# Designing a minibinder against a histidine kinase dimerisation domain

The target is a Verrucomicrobiota protein containing a subgroup 3 histidine kinase dimerisation and phosphoacceptor domain. The site is a largely nonpolar helical surface with a few charged side chains. The binder is an 86-residue protein with three helices.

Target sequence: MSEISKGPGEPSLSAEELYRELHDGLCQSITASLFFAQNLRSRLQKADHRDEGLLDLADKVVNAATNATTDMRVLLKKLASDQPIPGNAAGRKGQD

Starting binder: MDDDLETFIFRKIIRILLYIINSIISLIEKVKRRTGGDDPDLDRELESLERIARKLTKIQHALENGQLNPDEIQDFLDAVKDAFDD

Predicted complex (target, then binder):
Amino acid sequence: MSEISKGPGEPSLSAEELYRELHDGLCQSITASLFFAQNLRSRLQKADHRDEGLLDLADKVVNAATNATTDMRVLLKKLASDQPIPGNAAGRKGQD
Amino acid sequence: MDDDLETFIFRKIIRILLYIINSIISLIEKVKRRTGGDDPDLDRELESLERIARKLTKIQHALENGQLNPDEIQDFLDAVKDAFDD
């Protein structure tokens, strides 16, 4: 019986299982956050009132989220690869 | 793989993600102030994002202290799932 677990019903997870679940949750959160930002921008674009200051801010947030998503996905791929990458993994530009 | 490298990468991802979530929260708050503040969809979205940010902050601290546990991860996963149901 595991004394670390506060929840009912499951034995404690191994460290590998914990990190795998965290990885999956982070992937889901990254995707969801980008959709939140895009949806909010879309709603401001479609509103009858046109607040250009809010639209400019929404564009900046969507752009920042898009760039951050790209960076975070590179980091997530390094976690999935562990050590097989030879060590010349500096080039991540090659996508449009 | 080195545990320190894996933990460092997760902490970096969480820090970036929190920055984006907090930026969206700030945008929602400004929208509510400009439009009078009575938008139940924005209120629900704000509460969901704030909950996710709180759970991520707990995981961030747990990684820094070497004390990550399954309950905190499950709370985070639940917050993400609830934010996108309905």

All structures and effects on binding described here are computational predictions, yet to be tested by experiment. Each variant is made from the current lead, initially the starting binder, and compared with it. Mutations are always in the binder, and target residues are identified as such.

1. E6M and V80H alter opposite ends of the binder. E6, in helix 1, lies against target Y19 and L79, while V80, in helix 3, grazes target Q28 and S29. Predicted binding is weaker, and the starting binder remains the lead. Neither new side chain finds a steady partner, the binder shifts, and its F10 loses target Y19, H23 and L26. The bulkier, more polar histidine may fit poorly, though its effect is not isolated.

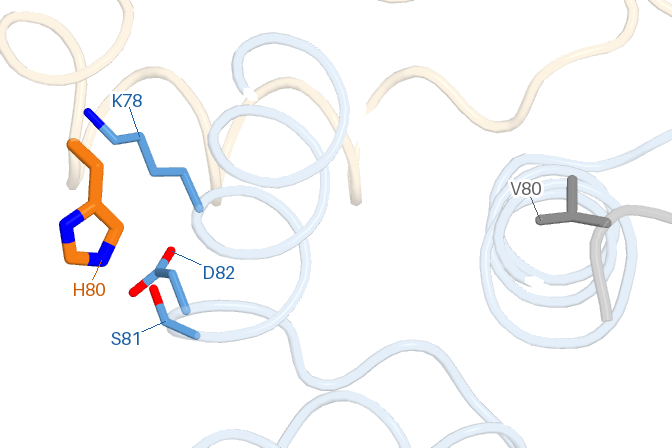
V80H near target K78, S81 and D82, with the old binder overlaid on the new pose (old side chain gray, new orange, target residues blue). Only one of the repeated predictions is pictured each time, with dashes for its possible hydrogen bonds; the discussion ignores those that don't recur across predictions.

2. I9F enlarges a helix 1 residue resting on target L75 and L79, and A83R replaces a helix 3 alanine against target F36. The pair is predicted to impair binding severely and is dropped. F9 keeps both leucine contacts, whereas R83 only brushes target A32 and F36. A long, charged side chain plausibly suits this nonpolar patch less well than a methyl group.

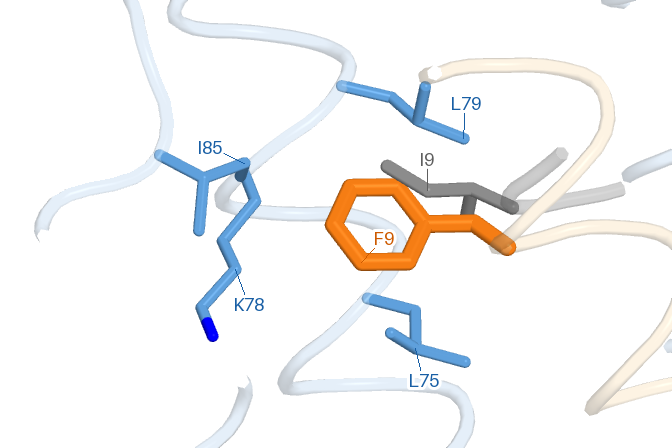
I9F with target L75, K78, L79 and I85.

3. The next variant combines L42I, I59M and D71M. In helix 2, L42 lightly touches target L40 and R43, and I59 meets target L22; D71 in helix 3 has no steady partner. Predicted binding is much weaker, so the lead stands. The mutated positions change their contacts little, but binder F10, I14 and L68 lose target H23, L26 and Y19, respectively. Altered packing among the binder's helices may be responsible.

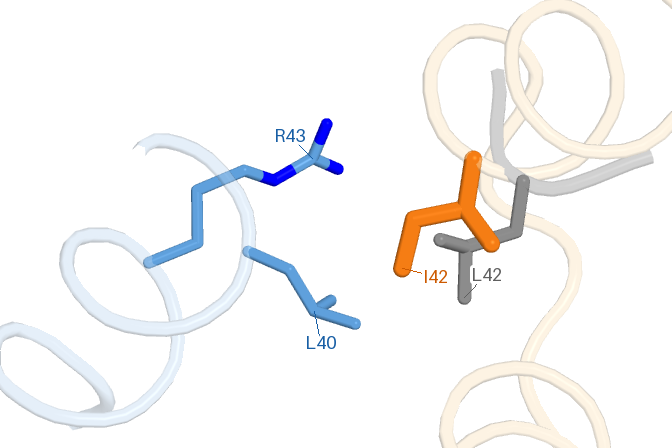
L42I with target L40 and R43.

4. S23A removes a hydroxyl from helix 1 where it meets target V61, and D41Q neutralizes a residue that skims target R43. Together they are predicted to improve binding, and this variant becomes the current lead. A23 only grazes V61, and Q41 lightly touches target N39 and R43, so the contacts do not explain the gain. Alanine's preference for helices could contribute.

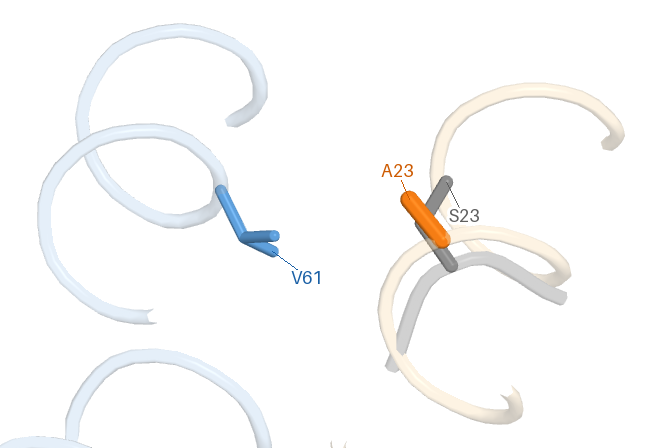
S23A with target V61.

5. E6P, L68I and V80S change two neighbors of target Y19, namely E6 (also against target L79) and the loop residue L68, along with V80, now against target Q28. This combination is predicted to impair binding and is set aside. P6 retains its partners, I68 adds target L18, and hydrogen bonds form from S80 to target S29 and from binder T7 to target Y19. New hydrogen bonds need not repay the cost of taking polar groups out of water.

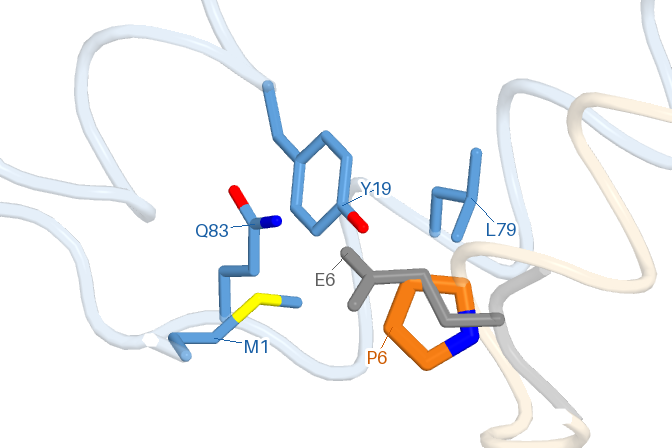
E6P with target M1, Y19, L79 and Q83.

6. V31L lengthens a helix 1 residue touching target L44 and L54, while L77F puts a ring in helix 3 where leucine meets target E21. Predicted binding falls sharply, and neither is kept. L31 retains only L54, and F77 moves against target D24, G25 and Q28. The ring may be ill suited to this polar stretch, and it may also displace binder F76, which loses target L22.

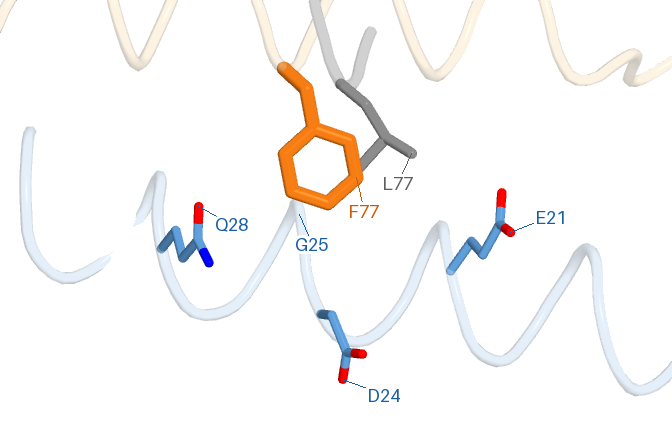
L77F with target E21, D24, G25 and Q28.

7. L17I, L77K and F84L are tested together. L17 in helix 1 contacts target S29, I30 and M72, L77 meets target E21, and F84 in helix 3 covers target Q28 and A32. Predicted binding is stronger, and all three pass into the new lead. I17 exchanges S29 for the nonpolar target L26, L84 keeps A32, and K77 forms a salt bridge with E21 while lying against target G25. Pairing that acid with a positive charge is a plausible benefit, although the three effects cannot be separated.

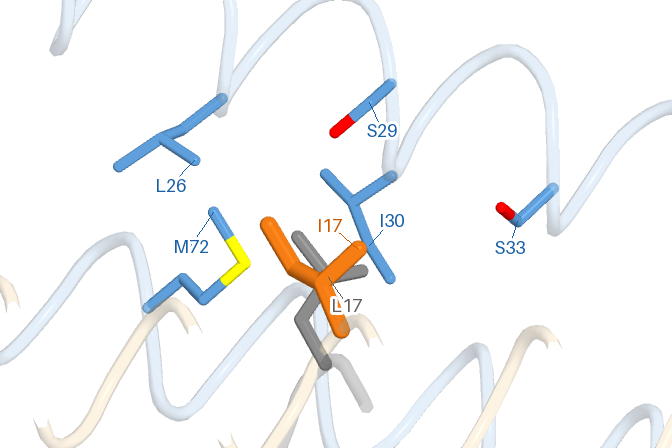
L17I with target L26, S29, I30, S33 and M72.

8. I14V, V31M and I73V resize three nonpolar residues: I14 against target L26, V31 against target L44 and L54, and I73 in helix 3 against target L18, E21 and L22. Predicted binding is essentially unchanged, and the lead is retained. Both new valines preserve their partners, while M31 trades L54 for target L40. Positions 14 and 73 appear able to spare a carbon.

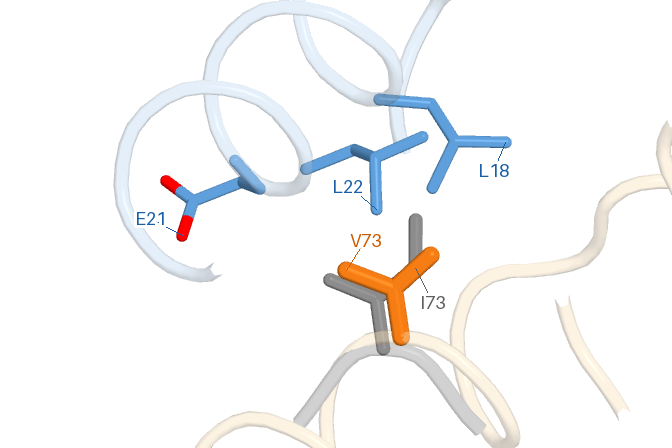
I73V with target L18, E21 and L22.

9. I24V and I28A trim helix 1, where I24 meets target S33 and A37 and I28 grazes target L40. The predicted effect is negligible, and they are not adopted. V24 contacts target F36 and A37, and A28 sits against L40. The smaller side chains may let the helix settle closer, compensating for their lost bulk.

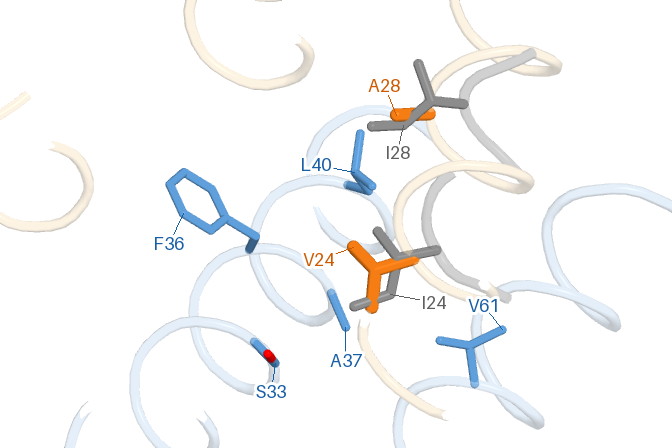
I24V and I28A with target S33, F36, A37, L40 and V61.

10. I16L reshapes a helix 1 residue on target A68, and S48A changes a helix 2 residue without a steady partner. Predicted binding stays about the same, as does the lead. L16 makes only glancing contact with target A68, D71 and M72, and A48 remains unengaged. Close packing at position 16 seems dispensable.

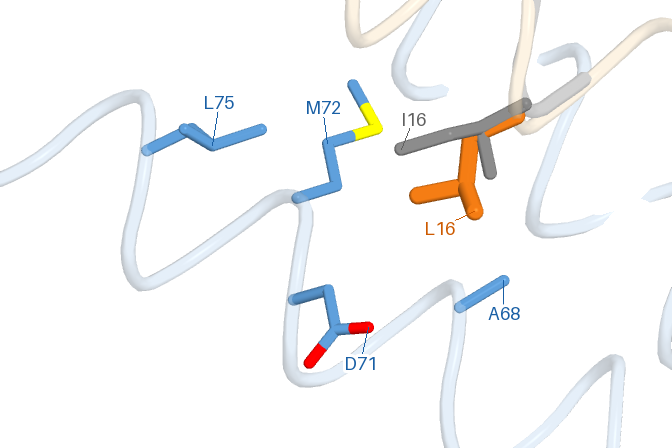
I16L with target A68, D71, M72 and L75.

11. D39E and E45D alter two acids that form salt bridges with target R43, one in a loop and one in helix 2, where E45 also lies against target F36. No appreciable change in binding is predicted, and the lead stays. E39 keeps its bridge, whereas D45 keeps only the F36 contact. One acidic partner may be enough for R43.

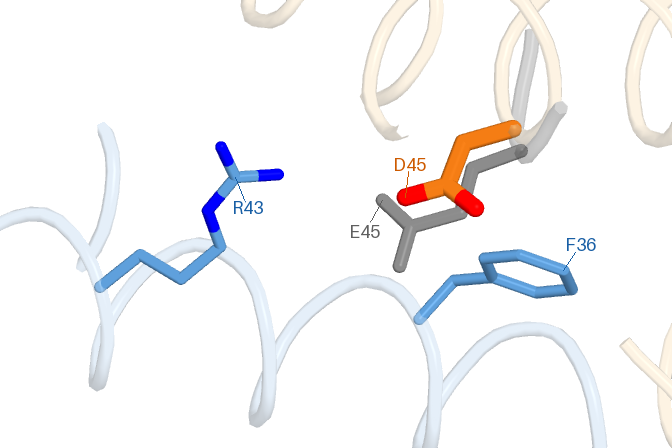
E45D with target F36 and R43.

12. K12R changes a helix 1 residue on target L75, and L42F enlarges one now resting on target R43. Predicted binding matches the lead's, so neither goes forward. R12 just reaches L75, and F42 skims target L40 and R43. Both positions probably lie at the rim, with room for larger side chains.

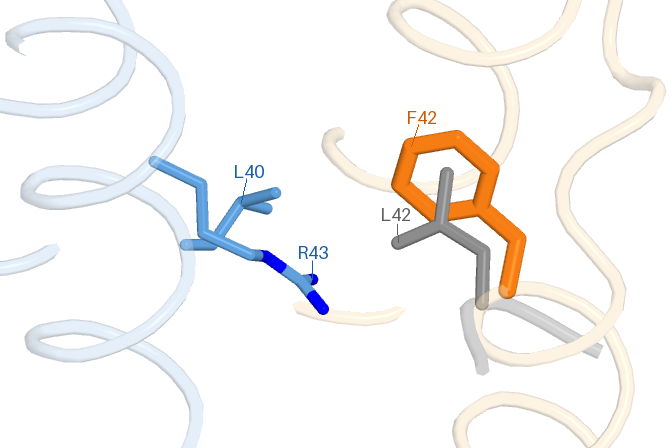
L42F with target L40 and R43.

13. I17R, I20M and A83L follow. I17 contacts target L26, I30 and M72; I20, a helical turn away, meets target I30, A64, A65 and A68; and A83 touches target F36. The variant is predicted to impair binding greatly and is discarded. The binder shifts: R17 hydrogen-bonds to target S33 but loses L26 and I30, M20 trades I30 and A64 for target S33 and L34, and L83 leaves F36. Charge in the nonpolar center is a likely cost, and crowding at position 83 may add to it, as in variant 2.

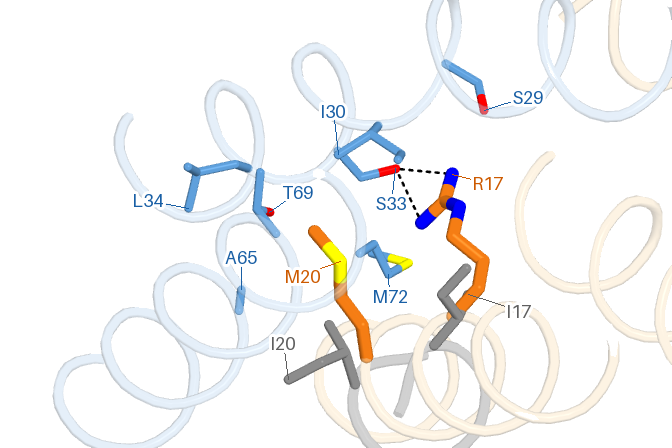
I20M and I17R with target S29, I30, S33, L34, A65, T69 and M72.

14. E45R reverses a charge beside target F36 and R43, while I73M replaces the branched residue on target L18, E21 and L22. Predicted binding is far weaker, leaving the lead in place. The binder is repositioned, R45 keeps F36 without the salt bridge, and M73 has no steady contact. Repulsion from R43 and loss of a compact fit at position 73 could both contribute.

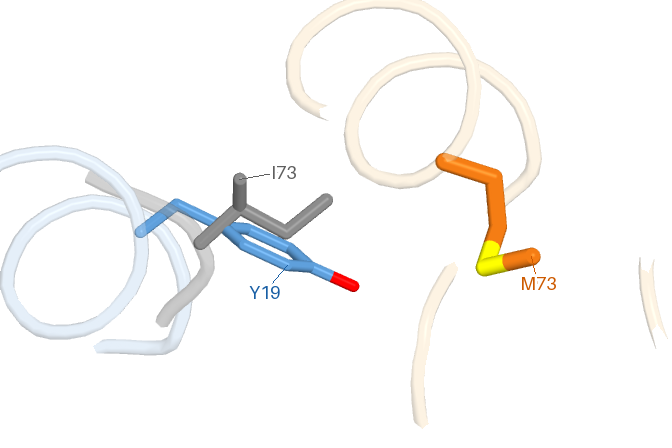
I73M near target Y19, with the old binder overlaid on the new pose.

15. F10G, R34L and I59E are combined. In helix 1, F10 nestles among target Y19, L22, H23, L26, L76 and L79, and R34 forms a salt bridge with target D51 while touching target L54; I59 meets target L22. A large loss of binding is predicted, and the variant is dropped. The pose changes, G10 and E59 have no steady partners, and L34 touches D51 and L54 without the bridge. Removing so enclosed a ring probably matters, but all three mutations sacrifice an interaction.

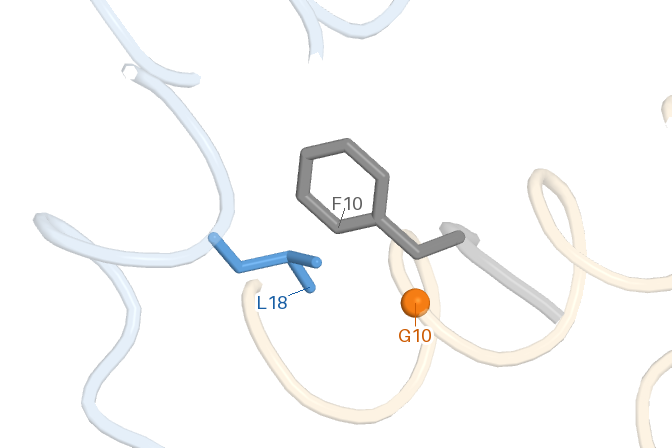
F10G near target L18, with the old binder overlaid on the new pose.

16. L5A, E6K and I17L all fall in helix 1. L5 brushes target L79 and D82, E6 meets target Y19 and L79, and I17 contacts target L26, I30 and M72. Predicted binding is little affected, and the lead is kept. A5 loses contact, K6 keeps its partners, and L17 returns from L26 to target S29. Either isomer seems to serve at position 17, which suggests that the gain in variant 7 owes more to its other mutations.

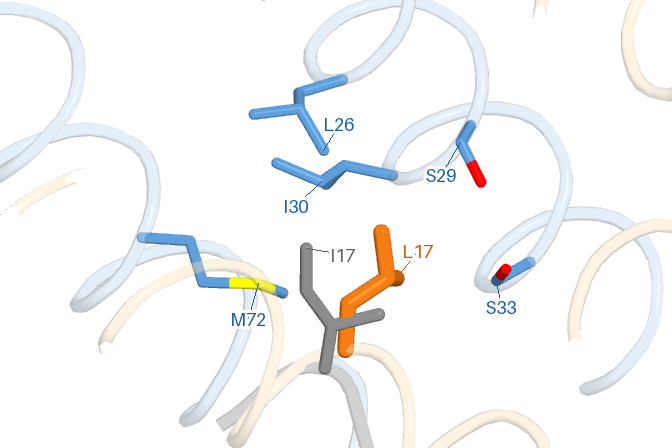
I17L with target L26, S29, I30, S33 and M72.

17. E6P and E45D revisit the acids beside target Y19 and L79 and target F36 and R43, respectively. The pair is predicted to leave binding about level and is not adopted. Both retain their contacts, and this time D45 bridges to R43. Proline seems tolerable near the start of helix 1, pointing toward L68I or V80S as the liability in variant 5.

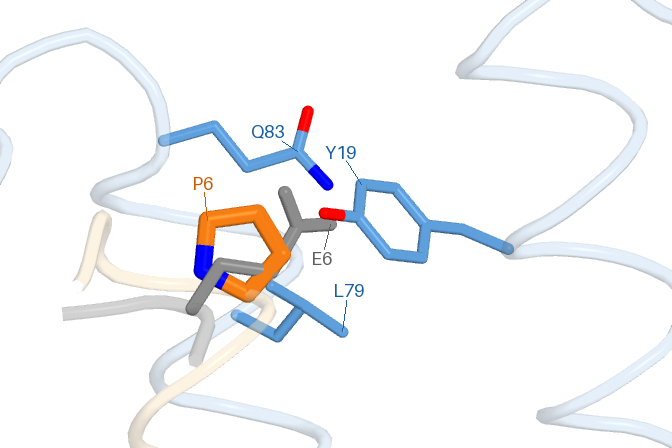
E6P with target Y19, L79 and Q83.

The best design overall is variant 7, carrying L17I, S23A, D41Q, L77K and F84L. Its predicted binding is stronger than the starting binder's, and its interface is modelled with confidence.

Final binder: MDDDLETFIFRKIIRIILYIINAIISLIEKVKRRTGGDDPQLDRELESLERIARKLTKIQHALENGQLNPDEIQDFKDAVKDALDD

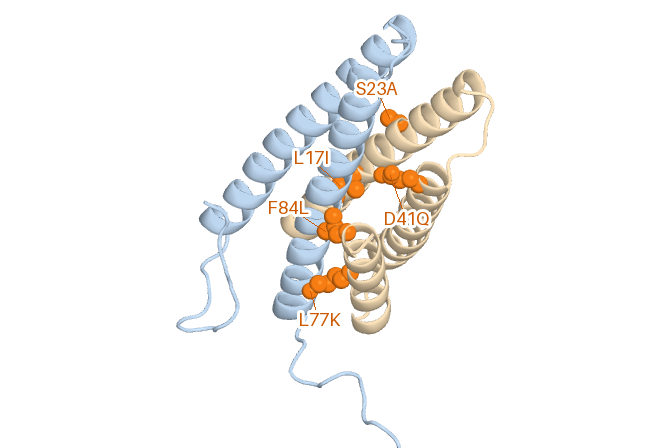
The final complex, with the target pale blue, the binder pale orange and side chains that differ from the start as orange spheres.

Against this target, the predictions favor a continuous nonpolar face on binder helix 1. It has an aromatic ring at position 10 among target Y19, L22 and L26, aliphatic residues at 13, 17 and 20 over target L26, I30, A68 and M72, and further aliphatic residues at 24, 27 and 31 toward target A37, L40 and L44. The other helices support it with isoleucine at 59, isoleucine or valine at 73, phenylalanine at 76, valine at 80 and a small alanine at 83. Around this core, the favored design pairs opposite charges: binder K77 with target E21, binder R34 with target D51, and acids at binder 39 and 45 with target R43.

Positions 12, 16 and 42 tolerate some variation. The predictions argue against removing the ring at 10, introducing charge at 17 or 59, placing a positive residue at 45 or a ring at 77, making 80 polar, or enlarging 83. Each of these was tested alongside other mutations, so these cautions remain inferences.